Q: The target is a glycosyltransferase from Priestia megaterium.

Target sequence: MLPNEIENFLEKGKKPIVVSFSSMPLKSPSIFKQKLVQALKETDNRAIVLTGTSGMRFNQQENILAVKDASHRLLFKRAKGIIHHGGVGTMSEALLSGIPQIIIPFTVDQPFWANLLYKKGYSLKPLQEKNLQVFELVQALEQVENKEYIENAQQIKSIIQSENGLYQAVQHIESVVHNAKKK

Starting minibinder: SGVYRLGERLLEAAETANEEEIEKIAMQLILLFARGMDENDDEDERRRISAFADDIEARVDEVLRALQ

Co-folded model of the target and the binder:
């Protein structure tokens, strides 16, 4: 079960953006927080922030609930969009939620998996913390509401949870390699 | 055992720089990682899945760098 604090926040208004950097520190937590707060204001969004070890600190605010941690499995499906650091576990939970995701890779090279998901349309364009601009976050938050990204997120969730769908995806890909020149 | 075999096939595709095959197998692996996360309540097993995914990424990067 989600804590009562989170459930109360969810019930008080529209679906929030969920932000999870719980397993990795940010390089500049206060700078990222300032840009996030501004982008949420400009897009009229509310958020739940899982602060974990990120270094972000929030004062009490009506539109932002900051907590240390919460179950990704229970929380992500309640979101309008998910912002996270791109760990495979977190990425998988976002895929299972059927909710659009925005990956902000921590200071390492952009991960192979994040670039793959973006190319296939199963995540929004990855952003970088270094030199991140407020307008980039605003655009990403607006794109969370894009019907195509919403439909793609729902589609891959369905494929993952369907035994037949997963089997067909594997068989189709192998078959297509043999016939690629015809198209 | 299935994900292990796909991991080896991904590395083979990387060794030949076959971008289409790399992407195909990598998508199959992502789907299986996510399915494995969905089916397992065991934190140790979920951790093993994540570690395997990280290992495959590192090995793919190494192979691709060696071809440049």
């Amino acid at each position: 079960m989600l804590p009562n604090e989170i459930e109360n926040f969810l019930e008080k208004g529209k679906k929030p953006i969920v932000v999870s950097f719980s397993s990795m520190p940010l390089k500049s937590p206060s700078i990222f927080k300032q840009k996030l707060v501004q982008a949420l204001k400009e897009t009229d969004n509310r958020a739940i922030v899982l602060t974990g070890t990120s270094g972000m600190r929030f004062n009490q605010q009506e539109n932002i609930l900051a907590v240390k941690d919460a179950s990704h499995r229970l929380l992500f499906k309640r979101a309008k969009g998910i912002i996270h650091h791109g760990g495979v576990g977190t990425m998988s939970e976002a895929l299972l939620s059927g909710i659009p995701q925005i990956i902000i890779p921590f200071t390492v090279d952009q991960p192979f998996w994040a670039n793959l998901l973006y190319k296939k349309g199963y995540s929004l364009k990855p952003l970088q913390e270094k030199n991140l601009q407020v307008f980039e976050l605003v655009q990403a938050l607006e794109q969370v509401e894009n019907k195509e990204y919403i439909e793609n997120a729902q589609q891959i969730k369905s494929i993952i949870q369907s035994e037949n769908g997963l089997y067909q995806a594997v068989q189709h890909i192998e078959s297509v390699v043999h016939n690629a020149k015809k198209k | 055992s299935g994900v292990y075999r796909l991991g080896e096939r991904l590395l083979e595709a990387a060794e030949t720089a076959n971008e289409e095959e790399i992407e195909k197998i990598a998508m199959q692996l992502i789907l299986l990682f996510a399915r494995g996360m969905d089916e397992n309540d065991d934190e140790d097993e979920r951790r093993r899945i994540s570690a395997f995914a990280d290992d495959i990424e590192a090995r793919v990067d190494e192979v691709l760098r060696a071809l440049q």

Every structure and binding outcome here is computed rather than measured. What does K24→R + F33→Y + I56→L do to the binder?

A: Predicted binding is reduced. The binder's F33 (helix 2) and I56 (helix 3) both rest against target W113. Afterwards the binder shifts, Y33 keeps only target V88, and L56 has no lasting contact. Uncovering the tryptophan may be the cost, though the three replacements are not separated. The starting design remains the baseline.

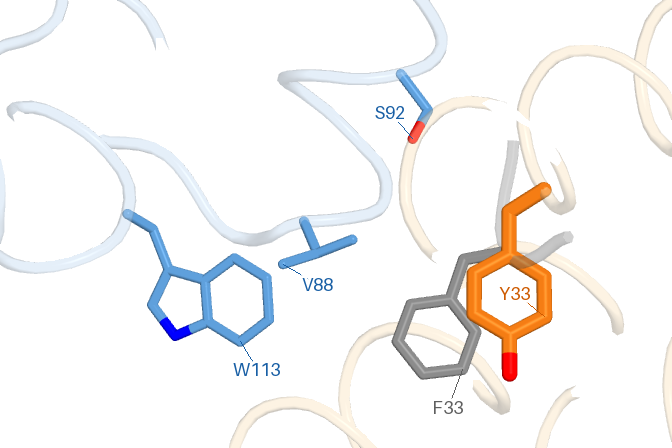
F33→Y, with the old side chain gray, the new one orange, and target V88, S92 and W113 blue. Here and below, any dashes link polar atoms that lie close in one sampled model; some don't hold up in repeat predictions, and the text doesn't count them.

Q: What about E21→M + E23→M + I30→V, all in helix 2?

A: This is expected to hurt badly. No reliable pose emerges, so only the old contacts offer clues. Methionine cannot form the salt bridges that binder E23 makes with target K119 and K120, and valine has less reach than I30, which lies against target W113 and L117.

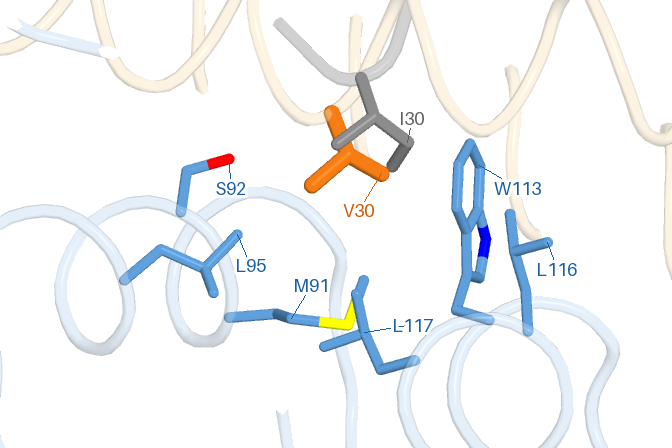
I30→V with nearby target residues, including W113, L116 and L117.

Q: And I22→W + I30→K + L31→M, on the same helix?

A: The design is far less likely to bind, by the model, which cannot place it with confidence. All three original side chains meet hydrophobic target residues. Burying a charged lysine beside target W113 and L117 is a plausible cause, although the other replacements could contribute.

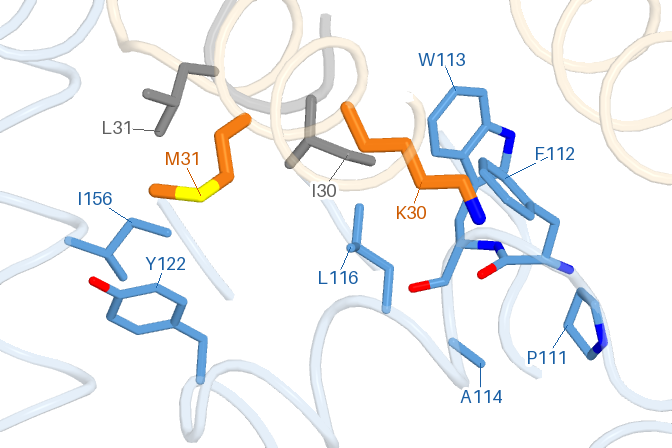
L31→M and I30→K laid onto the baseline pose, near target F112, W113, L116, Y122 and I156.

Q: How does D54→K fare alone?

A: It is expected to reduce affinity. Either side chain at this helix 3 position only grazes target V88, so the local contacts do not explain the result. Elsewhere, binder E23 loses its salt bridge to target K120.

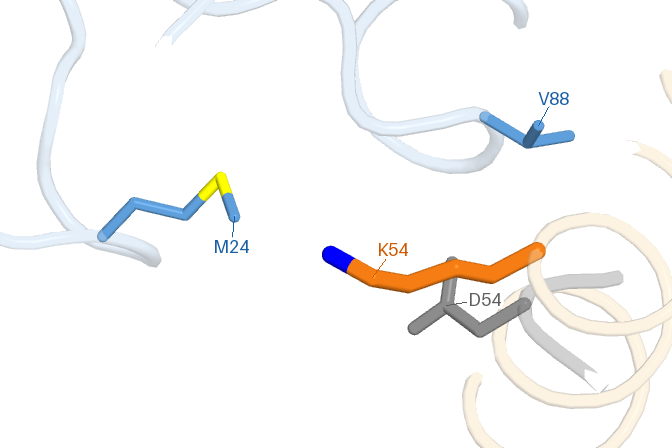
D54→K beside target M24 and V88.

Q: What comes of R9→K + E21→G + L31→P?

A: The modelled interface improves, and this becomes the baseline. Proline and glycine usually destabilize helices, and P31 gives up leucine's packing against target I156, I159, I160 and L166. However, the binder repositions, bringing L6 and L10 of helix 1 onto target I173. That new hydrophobic patch may outweigh the loss, but no single replacement can take the credit.

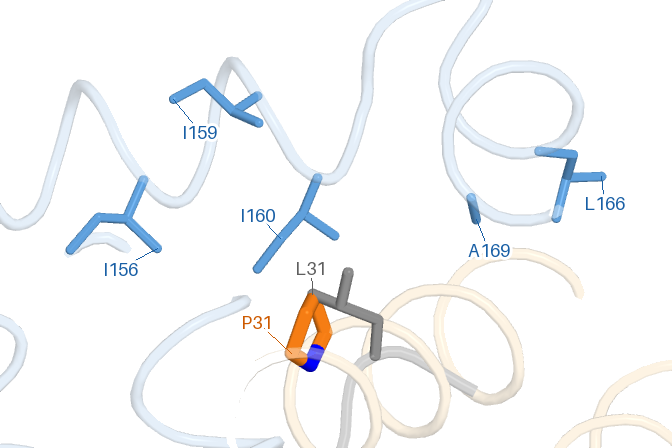
L31→P among target I156, I159, I160, L166 and A169.

Q: What does E57→Q do in helix 3?

A: It is expected to enhance affinity, and it is carried forward. Glutamine keeps the hydrogen bond to the backbone of target V88, adds one to that of G86, and nestles against G87. Its neutral amide can both donate and accept hydrogen bonds, which probably suits this stretch of backbone better than a carboxylate.

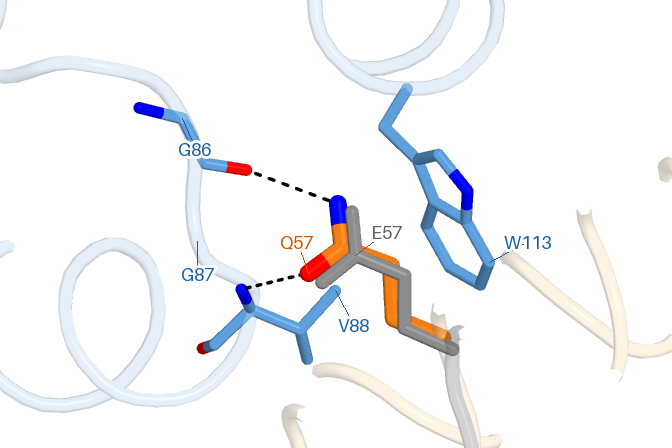
E57→Q with target G86, G87, V88 and W113.

Q: And D38→Y, in helix 2?

A: Predicted binding is sharply reduced. Aspartate hydrogen-bonds to target Q161, whereas tyrosine lies against target R73, E93 and L96. The binder moves, and helix 1 loses contacts with target I173, E174 and V177. On this baseline, the ring seems to be accommodated at the expense of distant contacts.

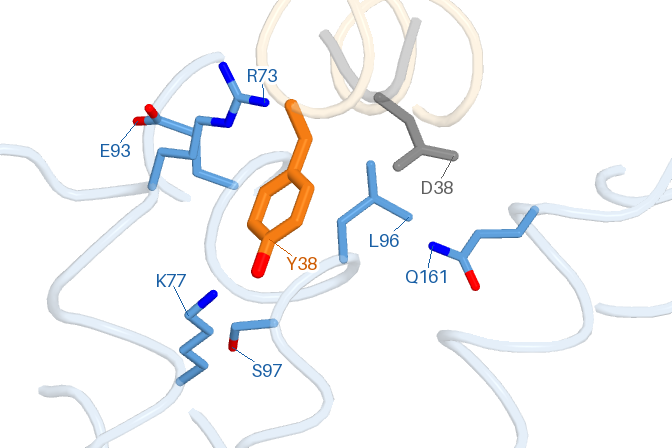
D38→Y near target R73, E93, L96 and Q161.

Q: What happens on reversing an earlier replacement with G21→E?

A: Predicted binding is essentially unchanged, so glycine stays. The restored helix 2 glutamate forms a salt bridge with target K183, where glycine has no steady partner, but binder K9 loses its bridge to target E174. The two may cancel.

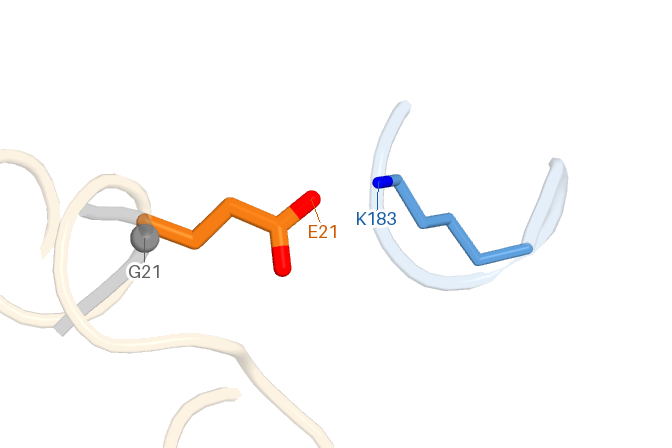
G21→E beside target K183.

Q: How does the round with E23→D + S50→T + L64→V go?

A: The modelled interface deteriorates greatly. Binder D23 still pairs with target K119, but the shorter side chains at 23 and at 64, in helix 3, both let go of target F112. Position 50 hardly touches the target either way. The pose changes and helix 1 loses contacts, perhaps because the grip around F112 is altered.

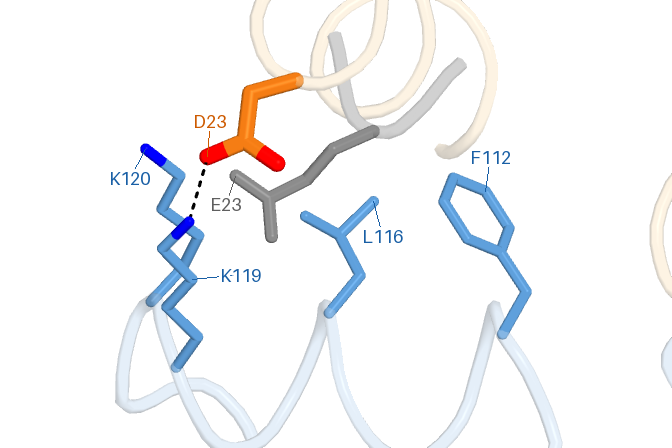
E23→D with target F112, L116, K119 and K120.

Q: What about K24→E + P31→L + M37→L, along helix 2?

A: Together they are expected to help, and all three join the baseline. Binder E24 reaches target V176 and L31 meets target I156 and I160, where neither predecessor holds a contact. L37 keeps methionine's packing against target S92 and E93. Refilling the hydrophobic site at 31 with a good helix former is an appealing explanation, though it is not isolated.

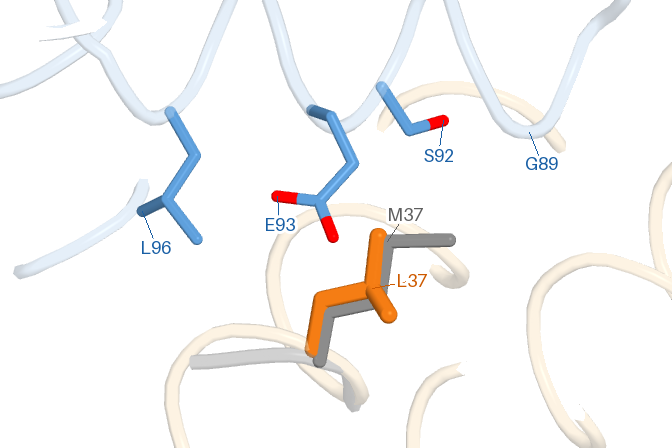
M37→L with target G89, S92, E93 and L96.

Q: What is the effect of R35→L?

A: Expected affinity stays about level, and the baseline stands. This helix 2 arginine lies along target I160, G165, L166 and A169, and leucine keeps most of that packing. The arginine probably serves mainly through its hydrocarbon stem.

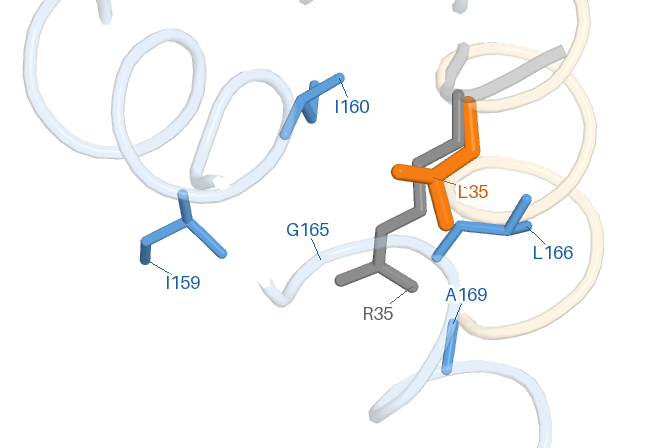
R35→L near target I160, G165, L166 and A169.

Q: And R35→Y + E43→W + R46→Q?

A: The design is about as likely to bind, by the model, so these are not kept. Y35 covers much the same patch as arginine. In helix 3, binder E43 and R46 give up salt bridges to target R73 and E93, respectively. New packing of W43 against target A70 and S71, and relief of the repulsion between binder R46 and target R73, may compensate.

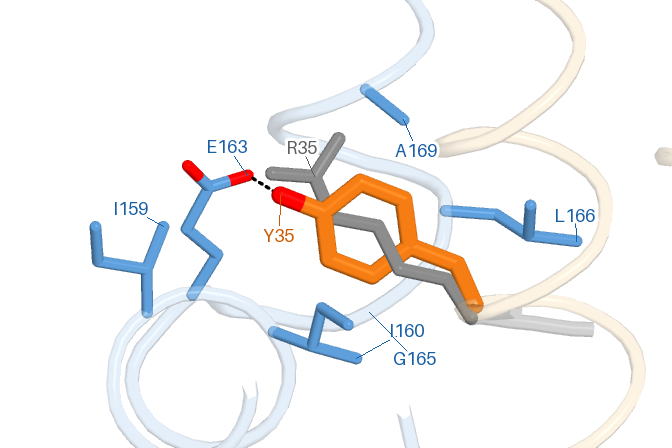
R35→Y beside target I160, L166 and A169.

Q: What follows from E24→M + L37→N + L64→V?

A: This combination is expected to reduce affinity. Binder M24 and V64 still touch target V176 and F112, respectively. N37 gains hydrogen bonds with target E93 and R73 but no longer rests on S92. Those bonds may not repay the cost of stripping water from a polar side chain, though the other replacements could matter too.

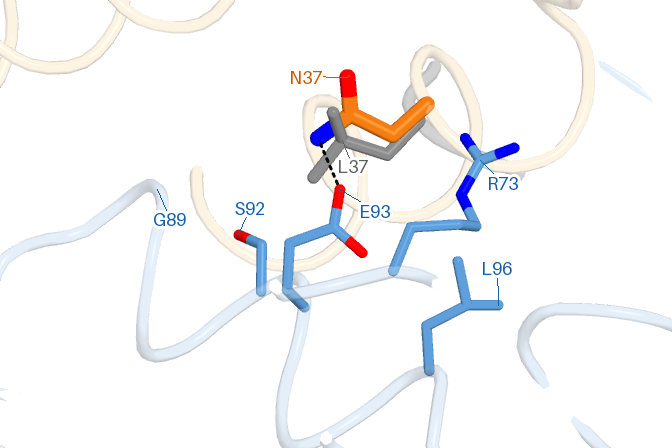
L37→N with target R73, S92 and E93.

Q: How about E24→R + D38→Y + D61→S?

A: Predicted binding is roughly unchanged, and the baseline is retained. Binder R24 leaves target V176, while S61 in helix 3 preserves aspartate's hydrogen bond to target W113. This time Y38 stays against target L96 and Q161, and the binder holds its position. The earlier penalty for tyrosine therefore appears to depend on the surrounding sequence.

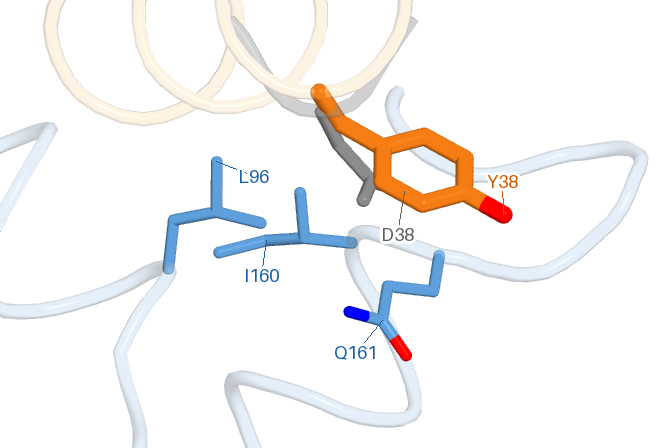
D38→Y with target L96, I160 and Q161.

Q: What does E20→M do?

A: It makes no appreciable difference to predicted binding and is not adopted. Neither side chain at this helix 2 position engages the target consistently.

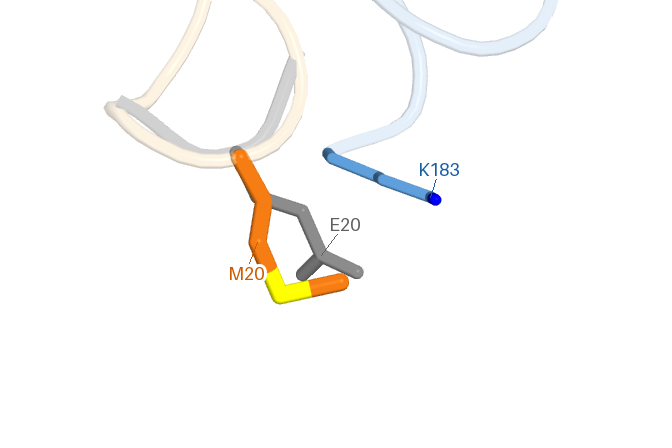
E20→M with target K183.

Q: And L10→H + I25→M + L37→V?

A: These are expected to hurt severely. The more polar H10 loses leucine's hold on target I173, M25 finds no stable partner, and the shorter V37 only brushes target E93 and L96. Binder K9 and Q28 also lose their bonds to target E174 and H172. Weaker packing at two separate sites may be responsible.

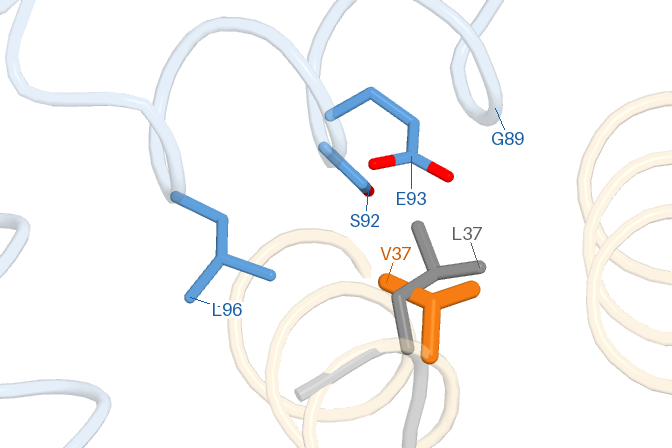
L37→V near target G89, S92, E93 and L96.

Q: Which design comes out best overall?

A: The one carrying R9→K + E21→G + K24→E + M37→L + E57→Q, with the original leucine back at 31. Its predicted binding is much improved over the start, and its interface is modelled with confidence.

Its sequence: SGVYRLGEKLLEAAETANEEGIEEIAMQLILLFARGLDENDDEDERRRISAFADDIQARVDEVLRALQ

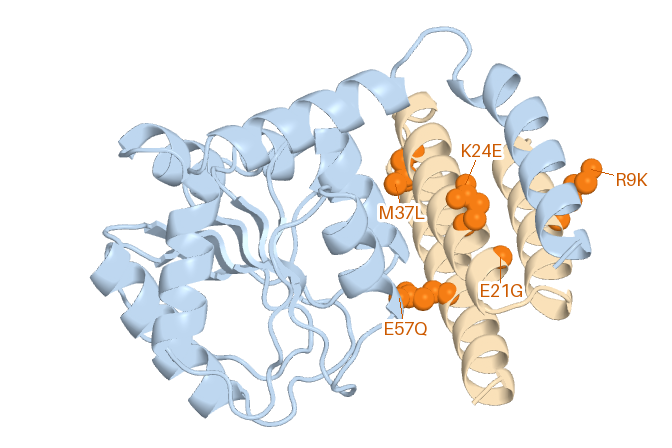
The whole final complex, with the target pale blue, the binder pale orange, and side chains that differ from the start as orange spheres.

Q: What does this target want from a binder?

A: The predictions favor hydrophobic packing across all three helices. Binder L6 and L10 cover target I173; M27 and I30 meet target L117 and its neighbors; L31 sits against target I156 and I160; L37 lies on target S92 and E93; and V60 and L64 cover target W113 and F112.

Among polar residues, the clearest preference is glutamine at binder position 57, bonding to the backbone of target G86 and V88. The favored design also pairs its K9, E23 and D38 with target E174, K119 and Q161. Binder position 35 accepts arginine, leucine or tyrosine, and 20 and 21 seem tolerant.

The predictions argue against lysine at binder position 54 and make tyrosine at 38 a risk that depends on context. Less certainly, since these replacements come in groups, they disfavor shortening the side chains at 23 and 64, placing histidine at 10, and putting smaller or polar residues at 30 and 37.